Mutating a minibinder against a DUF4403 family protein

The binder covers a largely hydrophobic patch, bordered by lysines, on a DUF4403 family protein from Prevotellaceae. Strands form one side of this surface, and a helical stretch and the loop leading into it form the other. The binder is a 63-residue miniprotein with three helices.

Target sequence: MNCETLGVAEAGNLRYCQINDNIMKLAITYAELQNYVASHFHKTVNLGYVNGATVSVSVPIKVLGFTKSVSINLIVKKIEGTDLFLSYGGKMGIDMLVSPAISYAKKLVPEKAGWVEQMPGNIVKLRLGDIDKLQKVFEKLKLDNILFEQGNIGIEMSLVY

Starting binder sequence: SDEFEEISRYFAENGIFKDPESAYRFFVEFLDLLSDDDEDEDEEEYEERYYELKERYFASDEN

Predicted starting complex, target first:
Amino acid sequence: MNCETLGVAEAGNLRYCQINDNIMKLAITYAELQNYVASHFHKTVNLGYVNGATVSVSVPIKVLGFTKSVSINLIVKKIEGTDLFLSYGGKMGIDMLVSPAISYAKKLVPEKAGWVEQMPGNIVKLRLGDIDKLQKVFEKLKLDNILFEQGNIGIEMSLVY
Amino acid sequence: SDEFEEISRYFAENGIFKDPESAYRFFVEFLDLLSDDDEDEDEEEYEERYYELKERYFASDEN
């Protein structure tokens, strides 16, 4: 098993491990992803491991002198090509927050939020193949799985020829 | 403040609330409901409180 650091993003290091000739795993820590969101969407988020398919997202919201922390769970439902489908929430009415948050993100950073799409049934679709930094990766690698781990998010990929 | 204004505008544009003030009041109380989700509250109690918020602030055709 070979592991290398792929490079330094402003938020941290990306690294990958080749598990065998055809399978590779990228890892990004929760802190690195949090810093990416802060840099590109100008929002503070706190990510927490829940289980292999679930991560919690907590966002502090400031309203007229109040600061409230709102948490949701994001659950990996499926992967189609380079599209990742996440289920969110569990609480009744949580879409009352998720929908305007997506709309706001699209207004704030339209060129970077274009790969995020809200779907019916409390699903968010992430078109990862539309993210500039990932396009070159997906030219050679098929996205097989997303696995949440205690310290990082694992992205399993295989070679495509 | 900018985040709150955008959220209130979204609710008002969807036609769910009569005006932005109703959306604002709903949103503030809904955030409190979500933030109080801790010890002893079960899913049924949460849902009842959520329905009470909808009844209070969602648009009604009643005059």
């Amino acid at each position: 098993m070979n592991c290398e650091t792929l490079g330094v993003a402003e938020a941290g290091n990306l690294r990958y491990c080749q598990i065998n000739d055809n399978i590779m795993k990228l890892a990004i820590t929760y802190a690195e992803l949090q810093n990416y969101v802060a840099s590109h969407f100008h929002k503070t988020v706190n990510l927490g491991y829940v289980n292999g398919a679930t991560v919690s997202v907590s966002v502090p919201i400031k309203v007229l002198g109040f600061t409230k922390s709102v948490s949701i769970n994001l659950i990996v439902k499926k992967i189609e090509g380079t599209d990742l489908f996440l289920s969110y929430g569990g609480k009744m009415g949580i879409d009352m927050l998720v929908s305007p948050a997506i709309s706001y993100a699209k207004k704030l950073v339209p060129e970077k939020a274009g790969w995020v799409e809200q779907m019916p049934g409390n699903i968010v679709k992430l078109r990862l193949g539309d993210i500039d930094k990932l396009q070159k990766v997906f030219e050679k690698l098929k996205l097989d799985n997303i696995l949440f781990e205690q310290g990082n998010i694992g992205i399993e990929m295989s070679l495509v020829y | 403040s900018d985040e709150f204004e955008e959220i209130s505008r979204y609710f008002a544009e969807n036609g769910i609330f009569k005006d932005p003030e109703s959306a604002y009041r709903f949103f503030v109380e809904f955030l409190d409901l979500l933030s109080d989700d801790d010890e002893d509250e079960d899913e049924e109690e949460y849902e009842e409180r959520y329905y009470e918020l909808k009844e209070r602030y969602f648009a009604s055709d009643e005059n």

Every structure and every effect on binding described here comes from a computed model of the complex, and none is measured. Each design is made from the best one so far, called the parent, and is compared with it.

The first design carries L31I in helix 2, and predicted binding is stronger. Leu31 lies against target Ile61, Val63 and Leu97. Isoleucine keeps the last two and trades Ile61 for Lys68 and Val70, while binder Leu34 and Ser35 also gain contacts on that strand. The two side chains are equal in size, so branching nearer the backbone probably fits the strands better. This design becomes the parent.

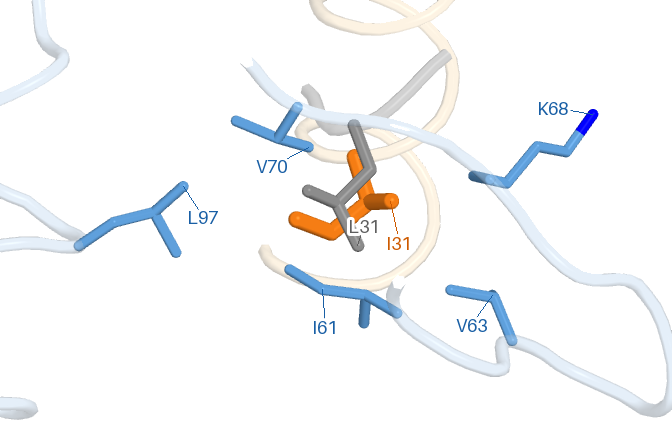
L31I beside target Ile61, Val63, Lys68, Val70 and Leu97, with the old side chain gray, the new one orange and target residues blue. Throughout, dashed lines are the polar contacts of just the one model drawn; the text follows the consensus of the predictions, so the two can differ.

Together, E6S, I31V and L34M are predicted to weaken binding. Ser6 in helix 1 still meets target Tyr104, and Met34 in helix 2 keeps the leucine's partners, but the shorter Val31 loses target Val70 and Leu97. Thinner hydrophobic packing is a plausible cause, though no mutation is tested alone. The parent stays.

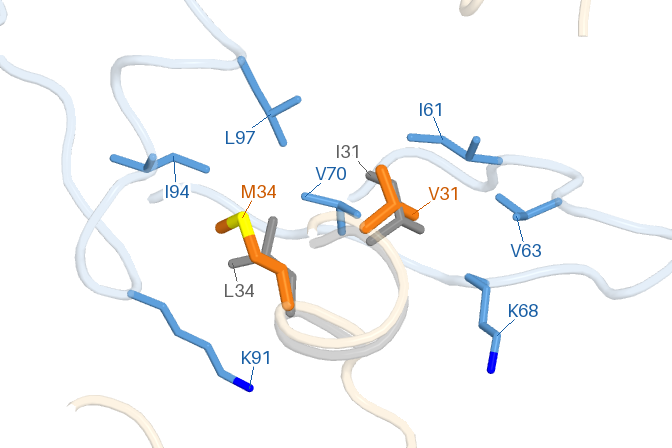
L34M and I31V among target Val63, Lys68, Val70, Ile94 and Leu97.

With F27L, L34Y and E47R, predicted binding is about the same. In helix 2, Leu27 only grazes target Met96 and Leu97, which the phenylalanine rests against, whereas Tyr34 adds hydrogen bonds to the backbone of target Ser71 and Lys91. Arg47 in helix 3 stays against target Met92. Gains and losses may cancel, and the mutations are not kept.

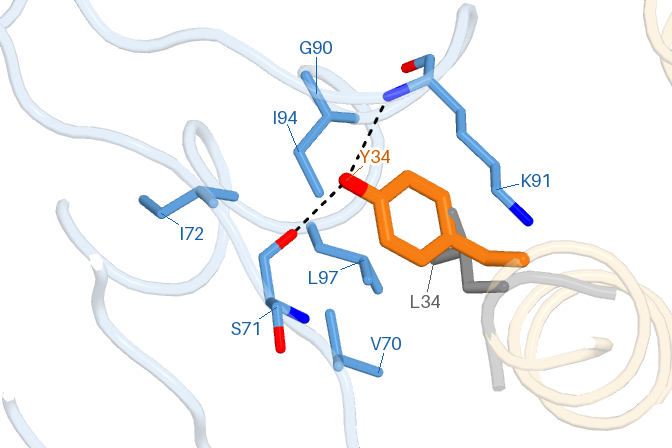
L34Y with target Val70, Ser71, Gly90, Lys91 and Ile94.

E47M, in helix 3, gives weaker predicted binding and is dropped. Glutamate and methionine both touch target Met92, so the contacts do not explain the loss.

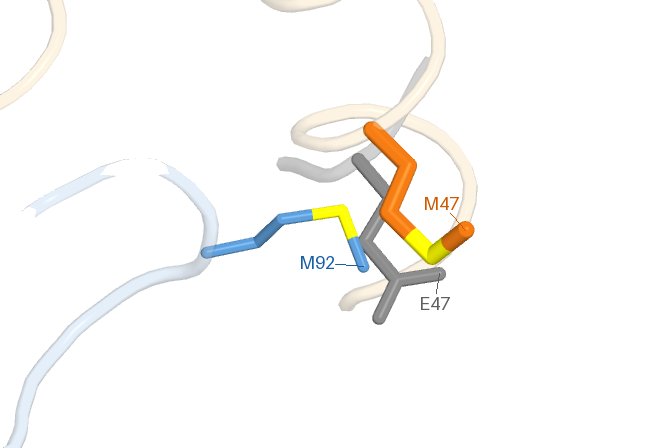
E47M next to target Met92.

The next design combines F11L, L34S and Y46F, one in each helix, and predicted binding is weaker. The binder can no longer be placed reliably. In the parent, Phe11 touches target Met96 and Pro100, Leu34 sits among target Val70, Lys91, Ile94 and Leu97, and Tyr46 hydrogen bonds to the backbone of target Met92. A small polar serine seems ill suited to the leucine's greasy site, but its share is unknown. The parent is retained.

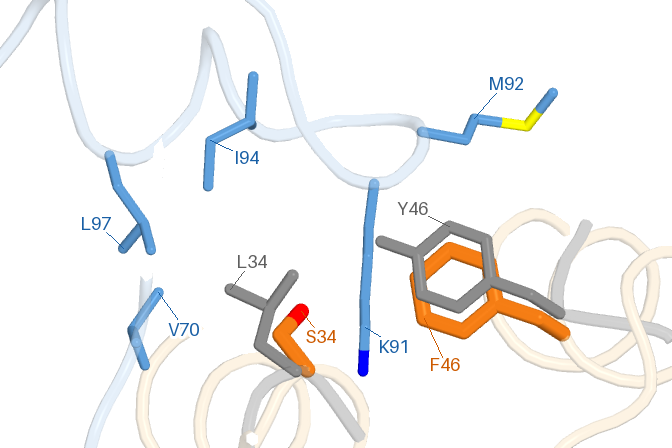
L34S and Y46F with target Val70, Lys91, Met92, Ile94 and Leu97.

E47L is predicted to weaken binding and is set aside. Leu47 still touches target Met92, but other contacts shift, with binder Tyr51 losing target Met92 and binder Phe27 losing target Met96. Two hydrophobic replacements have now done worse, while arginine was tolerated in combination, which suggests that this position prefers a charged side chain.

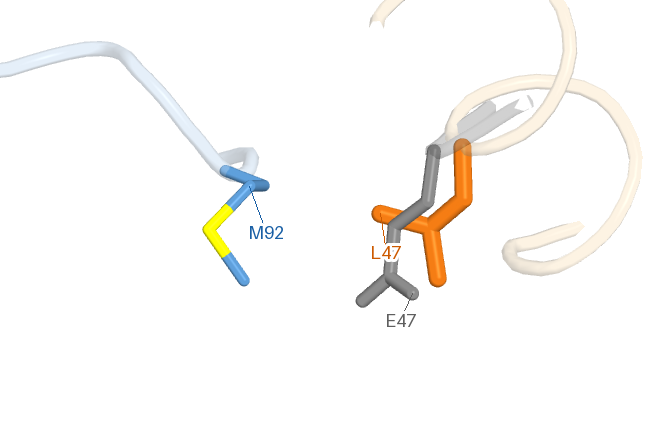
E47L next to target Met92.

For Y50D in helix 3, predicted binding is much weaker. The tyrosine lies over target Met92 and Gly93, and with aspartate there is no dependable model of the complex. Glycine leaves its backbone open to a flat ring, and a short, charged side chain probably cannot supply that cover. Tyr50 stays.

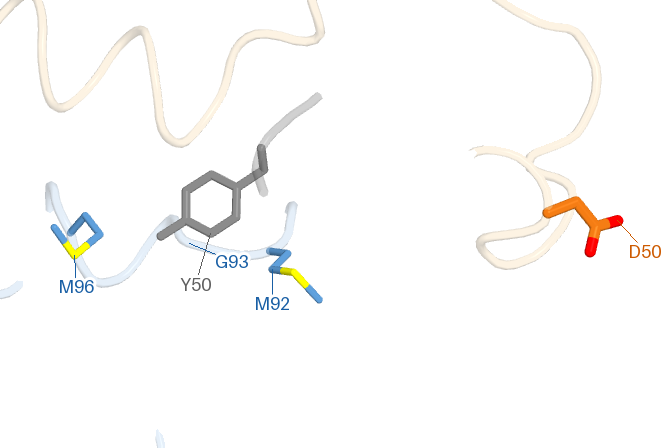
Y50D laid onto the parent's pose, with target Met92, Gly93 and Met96.

F26H, in helix 2, is predicted to weaken binding greatly. Phe26 makes only glancing contact with target Met96, yet the histidine design has no clear placement. So slight a contact hardly accounts for the loss; the phenylalanine may instead support the binder's own hydrophobic core. The mutation is discarded.

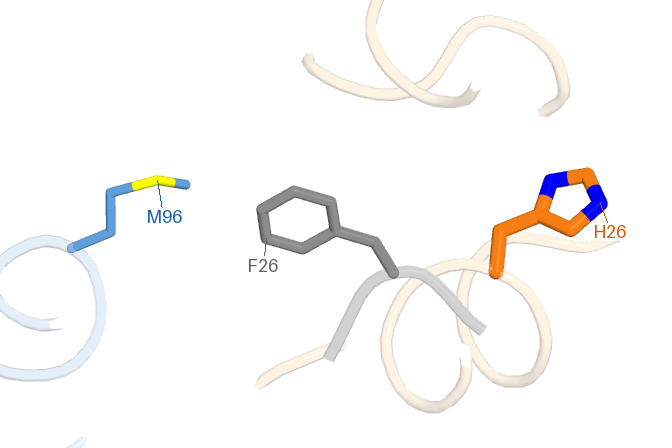
F26H near target Met96.

Combining Y24L, S35W and Y50F makes predicted binding weaker. In helix 2, Leu24 gives up a faint contact with target Leu64, while Trp35 keeps target Lys68 and adds Ser69. Phe50 covers target Met92 and Gly93 as the tyrosine does. These contacts reveal no clear cause, and the parent is unchanged.

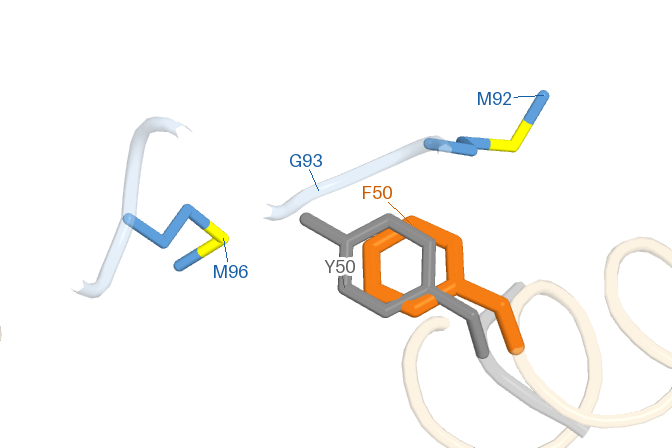
Y50F with target Met92, Gly93 and Met96.

A design with Y10F, F30Y and F58V has much weaker predicted binding, and its position on the target is uncertain. In the parent, Tyr10 in helix 1 meets target Pro100 and Ser103, Phe30 in helix 2 meets target Gly93 and Leu97, and Phe58 in the tail meets target Met96. Burying a hydroxyl at position 30 or losing the ring at 58 could be costly, but the effects cannot be separated. None is kept.

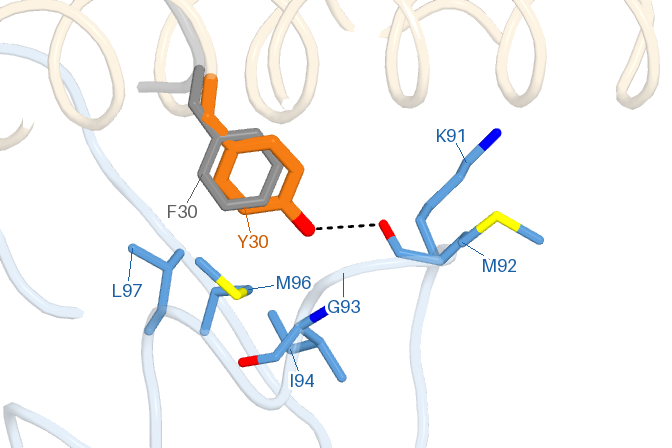
F30Y among target Met92, Gly93, Ile94, Met96 and Leu97.

F27W leaves predicted binding essentially unchanged. Tryptophan holds on to target Leu97 and loses Met96, which binder Phe30 picks up. Along with the earlier leucine, this suggests that position 27 accepts hydrophobic side chains of different sizes. The parent keeps Phe27.

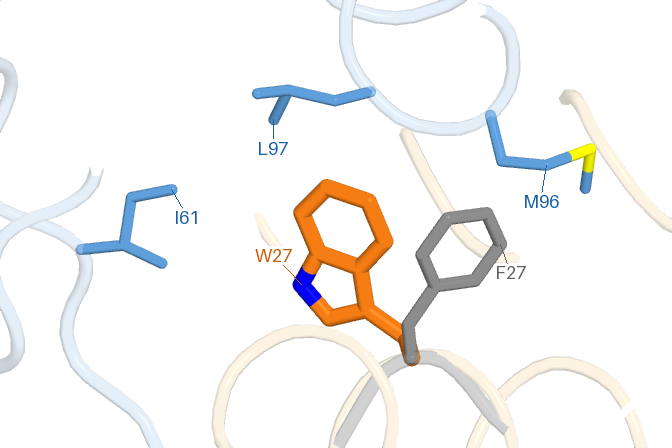
F27W with target Ile61, Met96 and Leu97.

When Y24V, F26I and Y46W are made together, predicted binding is far weaker, and no trustworthy pose emerges. The parent's Tyr24 and Phe26 only skim the target, while its Tyr46 lies against target Lys91 and Met92. Losing Phe26 would fit the histidine result, although a bulky tryptophan might also crowd the target loop. All three are dropped.

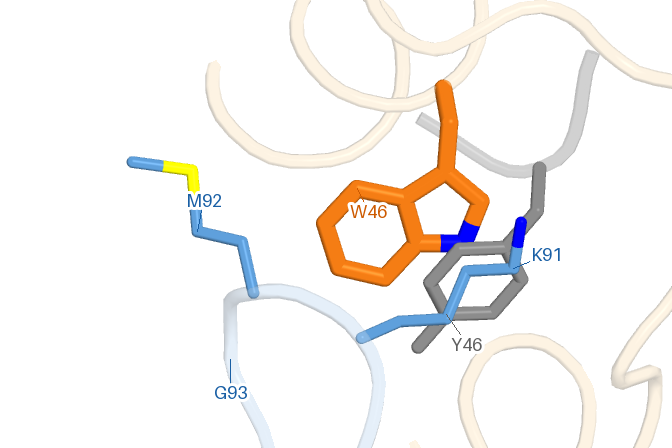
Y46W beside target Lys91, Met92 and Gly93.

F11H, in helix 1, is predicted to strengthen binding greatly. Phe11 makes nonpolar contacts with target Met96 and Pro100. Histidine remains against Met96 and hydrogen bonds to its backbone, which a phenyl ring cannot do. Nearby, binder Glu6 gains a salt bridge to target Lys43 and binder Glu3 reaches target Ile61, although binder Ile31 loses target Val70 and Leu97. The new hydrogen bond probably helps seat helix 1. This design, with L31I and F11H, becomes the parent.

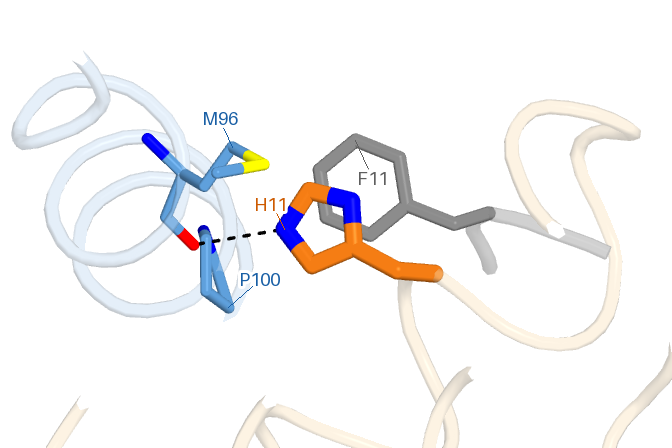
F11H with target Met96 and Pro100.

With E3G, F27R and F58Y, predicted binding is much weaker and the binder's placement becomes unreliable. Glycine removes the side chain that forms a salt bridge with target Lys43, and may loosen helix 1. Arginine brings a charge to the position facing target Met96 and Leu97, and Tyr58 adds a hydroxyl to a ring that touches Met96. Any of these could contribute, and the parent stands.

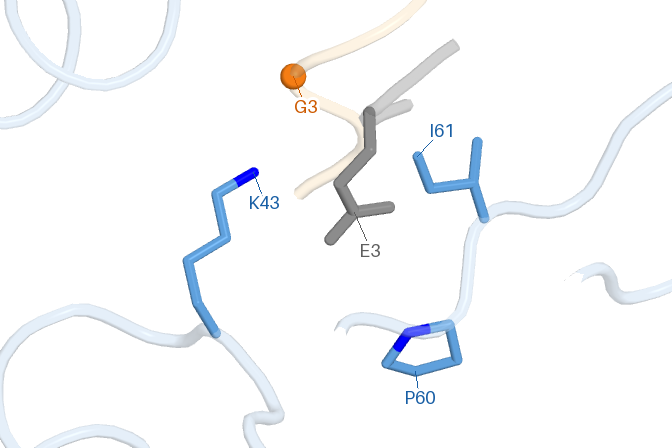
E3G laid onto the parent's pose, with target Lys43, Pro60 and Ile61.

Y51R in helix 3 makes little difference to predicted binding. Arginine touches target Met92 as tyrosine does, perhaps through the nonpolar stem of its side chain, so a ring seems unnecessary here. The mutation is not carried forward.

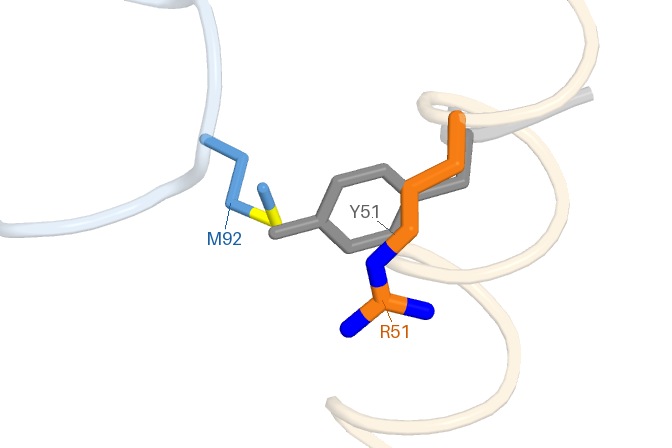
Y51R next to target Met92.

After R56K, also in helix 3, predicted binding is about the same. Neither residue has a lasting contact with the target, and the positive charge is preserved. Arg56 remains.

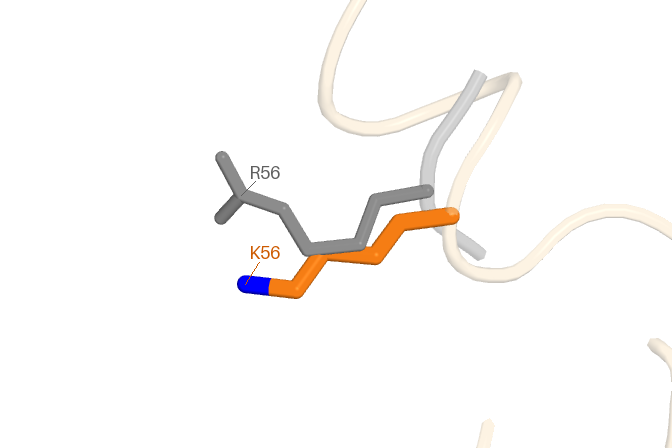
R56K, with no target residue close enough to be drawn.

Y46F on its own leaves predicted binding level with the parent's and is not adopted. The ring still lies against target Lys91 and Met92, but the hydrogen bond to the Met92 backbone is gone. That bond apparently adds little in this parent, possibly because water serves the two groups about as well as they serve each other.

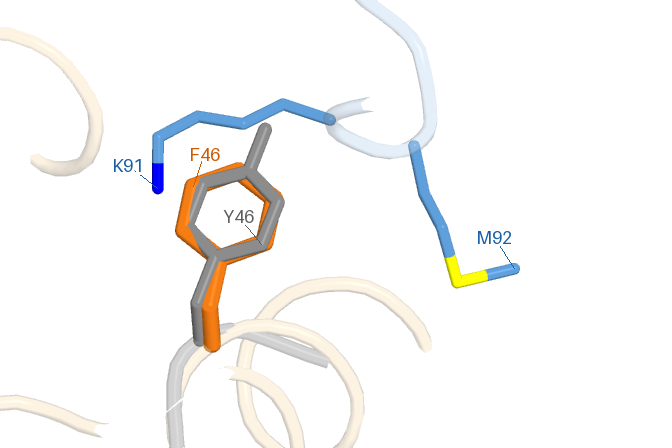
Y46F beside target Lys91 and Met92.

Together, V28A, D37A and E62F are predicted to strengthen binding. In helix 2, Ala28 only brushes target Val63, where valine contacts both Val63 and Leu64. Ala37, in the following loop, gains a contact with target Lys91 that aspartate lacks, while position 62 in the tail has no steady partner before or after. Binder Ile7 also reaches target Leu97, and binder Ser35 hydrogen bonds to the backbone of target Ser69. Smaller side chains may let the binder settle differently, but no single mutation can be credited. All three are kept.

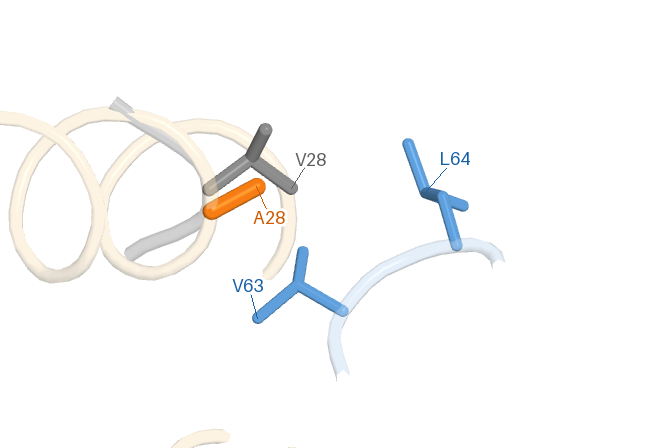
V28A with target Val63 and Leu64.

This last design is the best overall. It carries F11H, V28A, L31I, D37A and E62F, its modelled interface is confident, and its predicted binding is much stronger than that of the starting design.

Final binder sequence: SDEFEEISRYHAENGIFKDPESAYRFFAEFIDLLSDADEDEDEEEYEERYYELKERYFASDFN

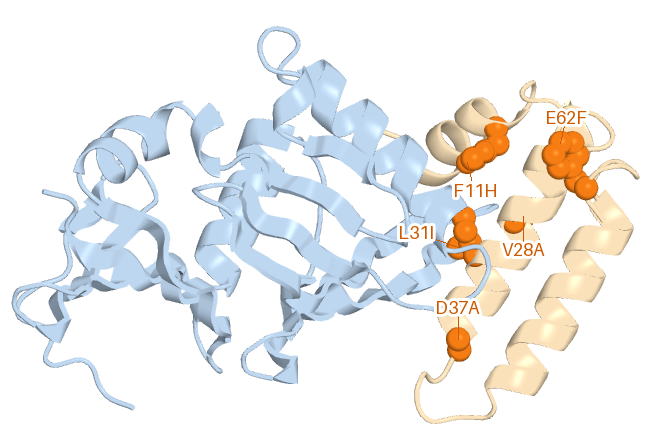
The final complex, with the target pale blue, the binder pale orange and side chains that differ from the start as orange spheres.

The predictions favor a binder that covers target Met92, Gly93, Met96 and Leu97 with hydrophobic side chains, here the rings at binder positions 26, 27, 30, 46, 50 and 58. Single mutations point most clearly to phenylalanine at 26 and a ring at 50, while 27 tolerates tryptophan and 46 can do without its hydroxyl. Against the target's strands, the preferred arrangement is isoleucine at 31 with leucine retained at 34.

Around this hydrophobic center, the predictions favor well-placed polar groups, above all histidine at 11, which hydrogen bonds to the backbone of target Met96. In the final model, binder Glu3 and Glu6 also pair with target Lys43, and binder Asp32 with target Lys68, though their separate worth is untested. The changes to avoid are aspartate at 50, histidine at 26, and methionine or leucine at 47. Serine at 34 and arginine at 27 are also suspect, but that evidence comes only from designs with several mutations.